The surface covered by the binder lay mainly across two helices of 30S ribosomal protein S25 from the TACK group of archaea. One helix offered charged glutamate and lysine side chains beside methionine and alanine, and the other offered a neighboring serine and tyrosine. The binder was a nanobody of 125 residues. All structures and effects on binding described here came from computational prediction, not from experiments.

Target sequence: MSEKQKEKIVRSVEVTQEMLNEMKKALKRAKVVTPQSIAESYGIKVSVAKRILRELEKEGVVIYVNGNSKLKIYKGVES

Starting nanobody: QVQLVESGGGSVQAGGSLRLSCAASGNTSSIKAMGWFRQGPGKEREGVASISLISGTAYYTDSVKGRFTISQDNAKNTIYLQMNSLKPEDTAMYFCAGAKIVSFGRLEVDAYDYWGRGTQVTVSS

Co-folded model of the target and the binder:
């Protein structure tokens, strides 16, 4: 994730750097990841979870597995 | 409806060890973090250790670092507290706690949603 993108996520949606670091650690080993599951686990909006997952996919932390335009399902790269 | 049940408390001499267990039952999928708190005689309940059930990251209060280890067994919905090098000041009722969202190392009582009934730990000199 770029420096600007990390700062934008943290500032706009109450996602702290601690939360982001925790998410990366947990998600890289997760067998199934969805925006809803992230939103529930970390107490954030689903729209924020979608943005985070898109960025983590770009970074190679998670891999797209299946889905459609409304819902994308990922897994962790080390899963 | 979540139920947390502690076990493993007891009496030991200073320098000894104990291992506490906390088993979660009911709607355990709602629990994202768990921790251990303690309350000594005439003292406020204080956080001891916590663990993210998602990442496995553990956090500790300063007075127990290097002596206590929190761990988890996700297959059994159970966390543990291995307490080594026990001191008389560790004497307290120990409570298991659970949180609906990841607490990020928070050891404040208000960060936790579910509570066990506690198990007594007594360390004699």
């Amino acid at each position: 994730m770029s420096e600007k993108q990390k700062e934008k996520i943290v500032r706009s949606v109450e996602v702290t750097q601690e939360m982001l670091n925790e998410m990366k650690k947990a998600l890289k080993r997760a067998k199934v990841v969805t925006p809803q599951s992230i939103a529930e686990s970390y107490g954030i909006k689903v729209s924020v979870a979608k943005r985070i997952l898109r960025e983590l996919e770009k970074e190679g932390v998670v891999i797209y597995v299946n889905g459609n335009s409304k819902l994308k399902i990922y897994k962790g790269v080390e899963s | 409806q979540v139920q947390l049940v502690e076990s493993g408390g007891g009496s030991v001499q200073a320098g000894g060890s104990l291992r506490l267990s906390c088993a979660a039952s009911g709607n355990t999928s709602s629990i994202k973090a768990m921790g251990w708190f303690r309350q000594g005689p005439g003292k406020e309940r204080e956080g001891v250790a916590s663990i993210s059930l998602i990442s496995g990251t553990a956090y500790y209060t300063d007075s127990v670092k290097g002596r206590f280890t929190i761990s988890q067994d996700n297959a059994k919905n159970t966390i543990y507290l291995q307490m080594n090098s026990l001191k008389p000041e560790d004497t307290a009722m120990y409570f298991c706690a659970g949180a609906k969202i990841v607490s990020f190392g928070r050891l404040e009582v208000d960060a936790y949603d579910y509570w066990g009934r506690g198990t007594q730990v007594t360390v004699s000199s």

Residues were numbered sequentially along each chain, without an antibody numbering scheme. At the start, the nanobody's CDR2 loop lay against target Glu22, Lys25 and Ala26, CDR3 gathered around target Tyr42, and CDR1 touched target Ser41. Each variant was built on and compared with the baseline, meaning the best design up to that point.

The first replacement, Ile101Ser, shortened a CDR3 side chain that rested against target Tyr42. By prediction, it left the nanobody binding about as tightly as before. Serine still touched Tyr42, which suggested that this contact did not require a large hydrophobic group. The starting design remained the baseline.

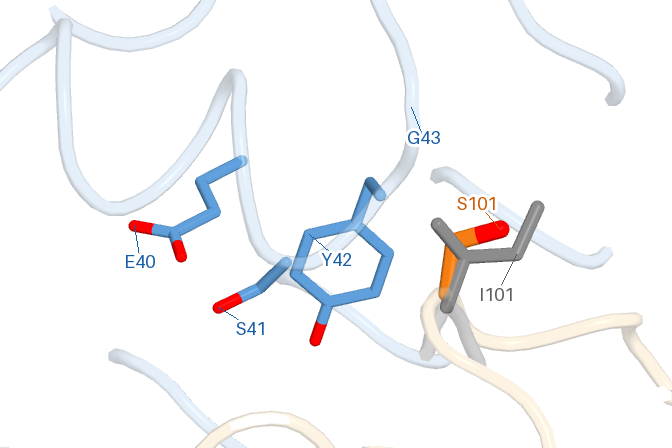
Ile101Ser near target Ser41, Tyr42 and Gly43, with the old side chain in gray, the new one in orange and target residues in blue. These views use one predicted model apiece and draw its polar contacts as dashes; the text goes by what most predictions agree on, which may be fewer bonds.

Ser55Tyr placed an aromatic ring in CDR2, where serine had hydrogen-bonded to target Glu22 and touched Lys25 and Ala26. With tyrosine in place, predicted binding fell, and serine was retained. The variant had no reliable bound pose, perhaps because the ring needed more room than the helix allowed.

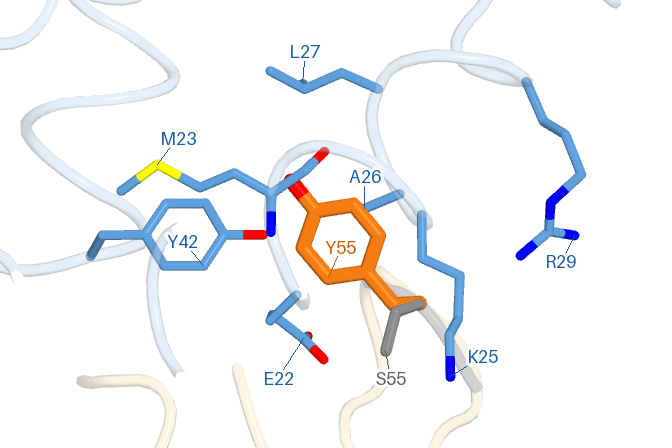
Ser55Tyr, overlaid on the baseline pose, near target Glu22, Lys25 and Ala26.

Ser52Gly removed the side chain of another CDR2 residue that hydrogen-bonded to target Glu22. Modelled binding was weaker than for the baseline. No dependable pose emerged, but loss of the hydroxyl, a good hydrogen-bond donor to a carboxylate, was a plausible cause. Ser52 stayed.

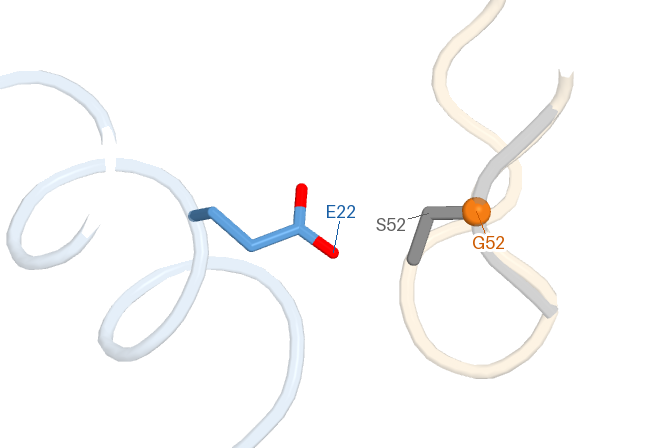
Ser52Gly, overlaid on the baseline pose, beside target Glu22.

Phe104Asp exchanged the CDR3 ring lying against target Met19, Glu22 and Tyr42 for a short acid. The variant was predicted to rank below the baseline as a binder and was dropped. Its placement was uncertain. Aspartate probably gave up nonpolar contact with the methionine and tyrosine while bringing a negative charge near Glu22.

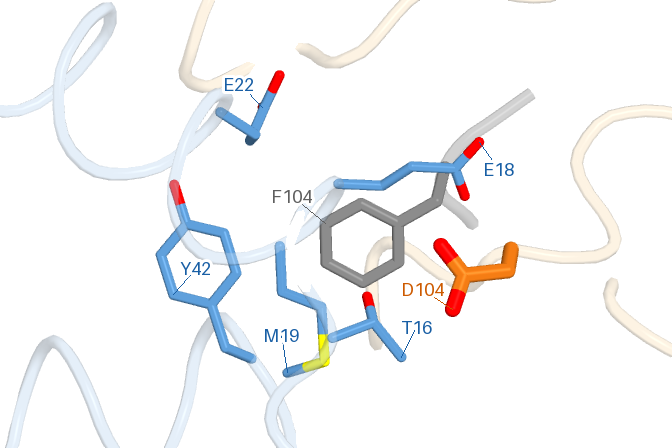
Phe104Asp, overlaid on the baseline pose, among target Met19, Glu22 and Tyr42.

Lys32Thr altered the CDR1 residue that touched target Ser41. The nanobody bearing it was expected to stick less well than the baseline, so lysine remained. The variant could not be positioned with confidence, though a short, branched threonine may have lacked the reach of lysine.

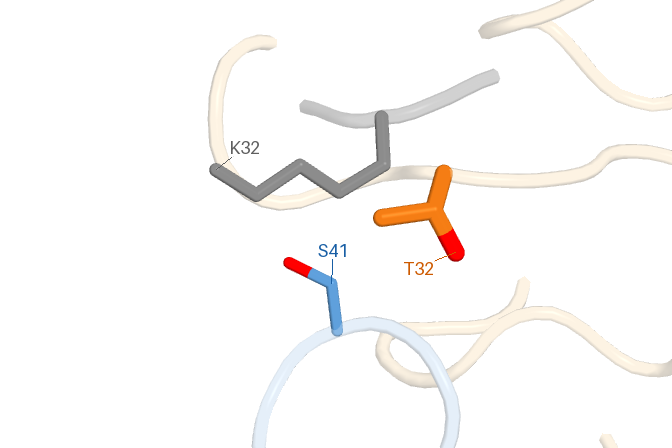
Lys32Thr beside target Ser41.

Ala33Asp added a negative charge at the next CDR1 position, where alanine had no consistent contact with the target. According to the prediction, it left the nanobody binding more tightly, and this variant became the baseline. Aspartate made no lasting contact either, but binder Thr57 gained a hydrogen bond to target Glu22, and binder Ile101 came against target Gly43. The benefit therefore seemed indirect, possibly through a change in how the loops sat.

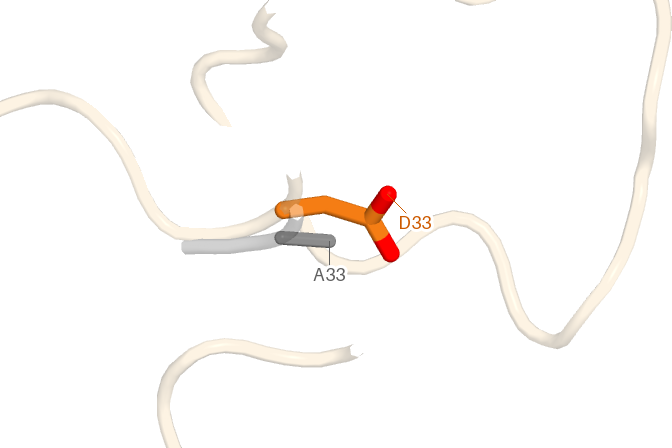
Ala33Asp, with no target residue close enough to be drawn.

Thr57Ser took a methyl group from the CDR2 residue now hydrogen-bonded to target Glu22. With serine in place, computed binding stayed level, and the baseline kept threonine. Serine only grazed Glu22 and Lys25, so that hydrogen bond appeared to contribute little on its own.

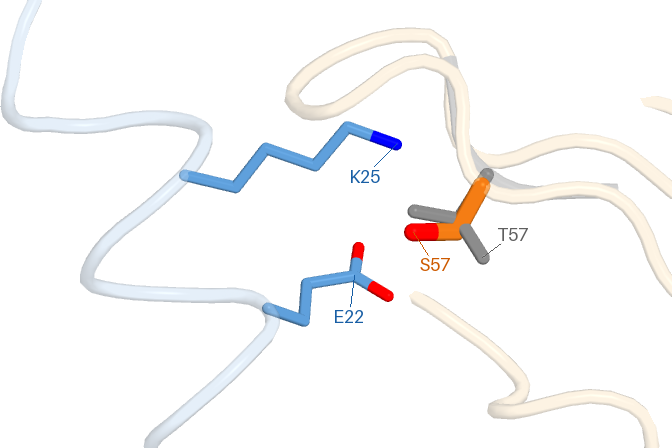
Thr57Ser beside target Glu22 and Lys25.

Ser55Ile put a branched hydrocarbon in place of the serine that hydrogen-bonded to target Glu22 and nestled against Glu22, Lys25 and Ala26. Predicted binding was far weaker than for the baseline, and the replacement was discarded. There was no trustworthy pose to inspect. Isoleucine both removed a hydroxyl and added bulk, and either could have mattered.

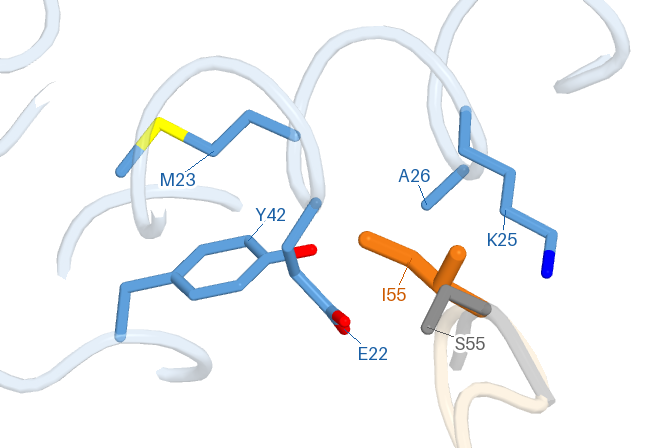
Ser55Ile, overlaid on the baseline pose, near target Glu22, Lys25 and Ala26.

Ser55Glu exchanged the same serine, with its bond to target Glu22, for a longer, flexible acid. As a predicted binder, this variant ranked far below the baseline and was set aside. It found no well-defined pose. Repulsion from Glu22 was plausible, although charge could not explain the tyrosine and isoleucine results.

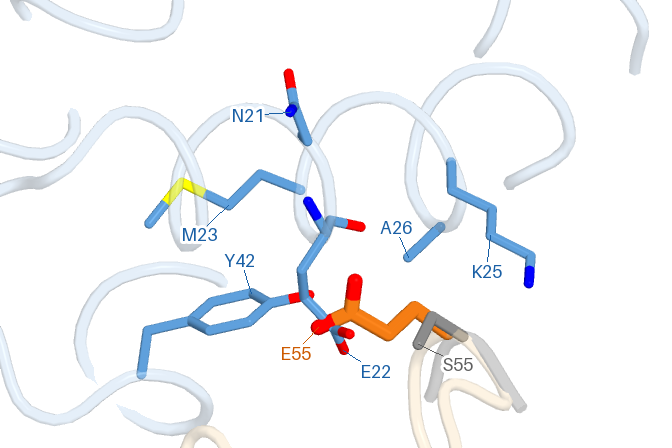
Ser55Glu, overlaid on the baseline pose, near target Asn21, Glu22, Lys25 and Ala26.

Ser55Trp brought the largest side chain to the serine's place against target Glu22, Lys25 and Ala26. The nanobody bearing it was predicted to stick far worse than the baseline, which again went unchanged. Its pose was also unresolved. Four chemically different replacements, all larger than serine, had now fared poorly here, pointing to crowding as the shared cause.

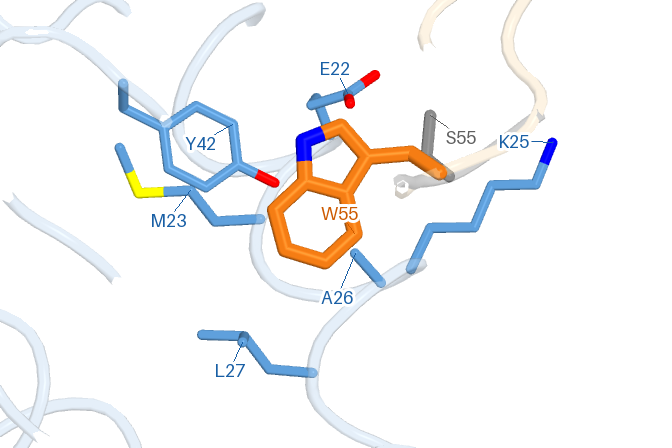
Ser55Trp, overlaid on the baseline pose, near target Glu22, Lys25, Ala26 and Tyr42.

Ser55Gly removed the side chain from that same spot against target Glu22, Lys25 and Ala26. In the model, it left the nanobody binding more tightly, and it joined Ala33Asp in the baseline. Glycine hydrogen-bonded to Glu22 through its backbone. Binder Thr57 gained a backbone hydrogen bond and close contact with Glu22, while binder Tyr59 settled against target Glu18. Having no side chain at this position probably let CDR2 fit more closely along the helix.

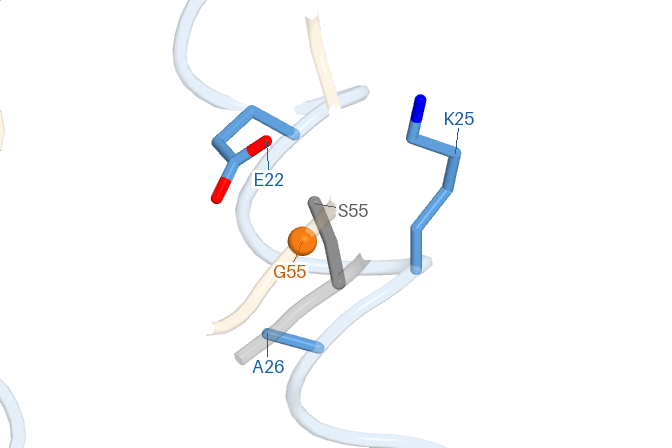
Ser55Gly beside target Glu22, Lys25 and Ala26.

Tyr59Leu changed the CDR2 tyrosine that both leaned on target Glu18 and hydrogen-bonded to it. With leucine in place, predicted binding fell, and tyrosine was kept. Leucine made no persistent contact with the target, and binder Phe104 lost its contact with target Tyr42. Engaging Glu18 apparently called for reach and a polar tip that leucine lacked.

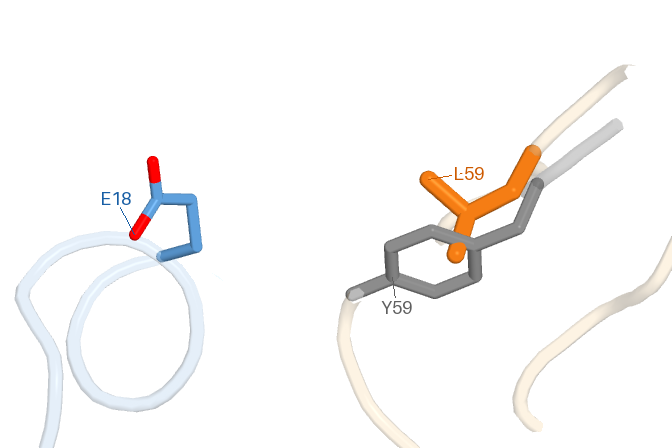
Tyr59Leu near target Glu18.

Ile54Tyr enlarged the CDR2 residue that lay against target Ala26 and Tyr42, bridging the two helices. Computed binding was far weaker than for the baseline, so isoleucine stayed. The new ring touched target Ser41 and Tyr42 but not Ala26. Although binder Tyr59 gained a hydrogen bond to target Glu22, binder Gly55 and Thr57 lost their backbone bonds to it, and Thr57 lost its bond to target Lys25. The ring may have levered the loop out of position.

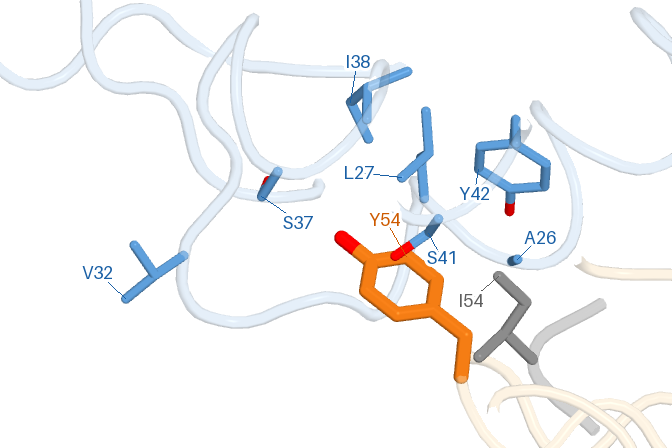
Ile54Tyr among target Ala26, Leu27, Ile38, Ser41 and Tyr42.

Thr57Ile made a polar position hydrophobic. Threonine had rested on target Glu22 and formed hydrogen bonds to Glu22 and Lys25, including a backbone bond to the glutamate. The variant was expected to rank alongside the baseline as a binder and was not adopted. Isoleucine lay against Glu22, Lys25 and Ala26, and its neighbors rearranged. Binder Ile54 shifted from target Ala26 to Leu27, binder Gly55 lost its backbone bond, and binder Tyr59 traded packing against Glu18 for packing and a hydrogen bond with Glu22. The new contacts seemingly offset the lost ones.

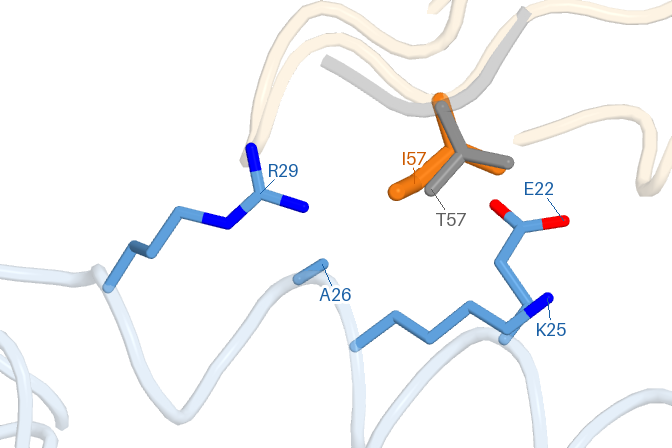
Thr57Ile, with the baseline nanobody overlaid on the new pose, near target Glu22, Lys25, Ala26 and Arg29.

Lys32Thr was then made on the baseline carrying Asp33 and Gly55, in which lysine still touched target Ser41. This nanobody was predicted to stick far worse than the baseline and was not carried forward. Once more, no reliable pose emerged. A loss in two backgrounds suggested that lysine mattered, although its modest contact did not explain the size of the effect.

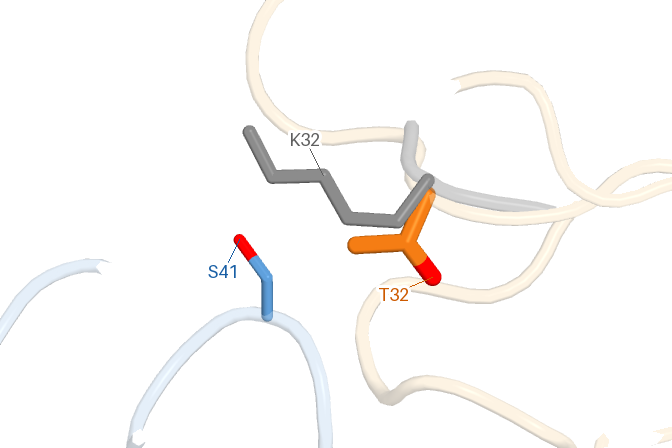
Lys32Thr, overlaid on the baseline pose, beside target Ser41.

Ile54Leu moved the branch point of the side chain touching target Ala26 and Tyr42, without changing its size. By prediction, it left the nanobody binding far more tightly, and it entered the baseline. Leucine kept the Tyr42 contact and no longer touched Ala26, so the contacts did not account for the gain. Branching farther from the backbone may have eased the loop's fit.

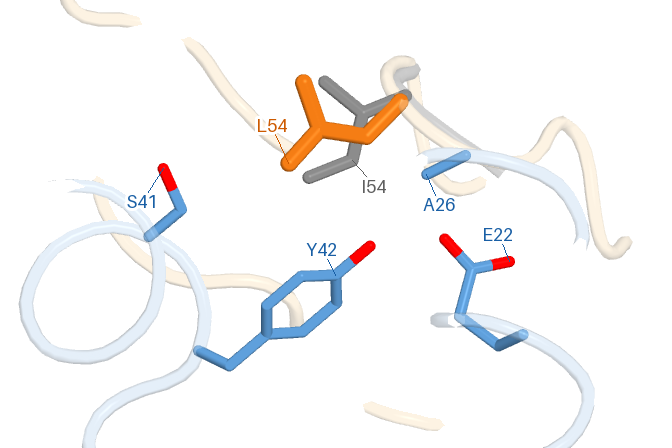
Ile54Leu among target Glu22, Ala26, Ser41 and Tyr42.

Val109Thr swapped a methyl group for a hydroxyl at a CDR3 position with no regular target contact. With threonine in place, modelled binding stayed level, and valine was retained. Threonine did not engage the target either, which probably explained why the added polarity made little difference.

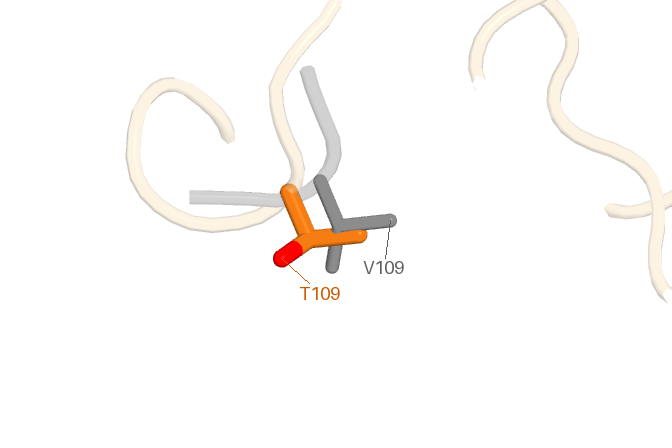
Val109Thr, with no target residue close enough to be drawn.

Gly55Thr restored a side chain where glycine had bonded through its backbone to target Glu22. Predicted binding was far weaker than for the baseline, and glycine stayed. The new threonine hydrogen-bonded to Glu22 and touched both Glu22 and Ala26, but binder Thr57 lost its hydrogen bonds and packing with Glu22. Even a side chain able to bond to the target appeared to displace its neighbor, consistent with a shortage of room.

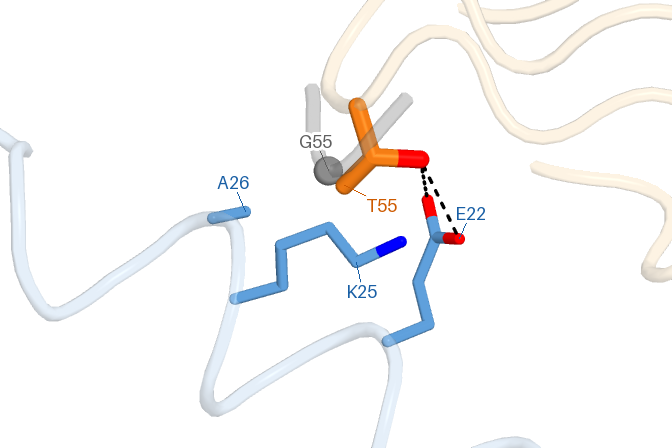
Gly55Thr beside target Glu22, Lys25 and Ala26.

The best design overall carried Ala33Asp/Ile54Leu/Ser55Gly. It was predicted to bind far better than the starting nanobody, and its interface was modelled with confidence.

Final nanobody: QVQLVESGGGSVQAGGSLRLSCAASGNTSSIKDMGWFRQGPGKEREGVASISLLGGTAYYTDSVKGRFTISQDNAKNTIYLQMNSLKPEDTAMYFCAGAKIVSFGRLEVDAYDYWGRGTQVTVSS

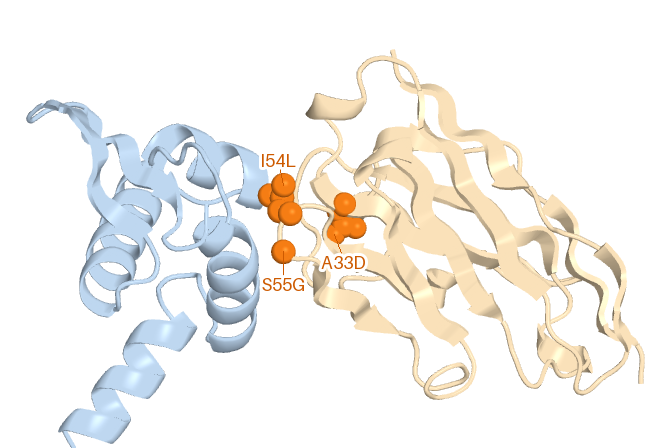
The whole final complex, with the target in pale blue, the nanobody in pale orange and the side chains that differ from the start as orange spheres.

Taken together, the predictions favored a CDR2 loop fitted closely around target Glu22, with hydrogen bonds from binder Ser52, Gly55 and Thr57. They preferred a small hydroxyl at binder position 52, no side chain at 55, and tyrosine at 59 to reach target Glu18. At position 54, against target Tyr42, they strongly preferred leucine to isoleucine. In CDR3, they favored the aromatic Phe104 against target Met19, Glu22 and Tyr42, while binder Val102, which was never varied, touched Tyr42 and paired its backbone with that of target Ser41. In CDR1, they favored the long Lys32 beside Ser41, along with Asp33, whose benefit appeared indirect.

Binder positions 57, 101 and 109 tolerated the replacements tried, with no predicted gain. The predictions argued against threonine at 32, glycine at 52, leucine at 59 and an acid at 104. They also weighed heavily against a bulky ring at 54 and, most consistently, against every side chain larger than serine tried at 55.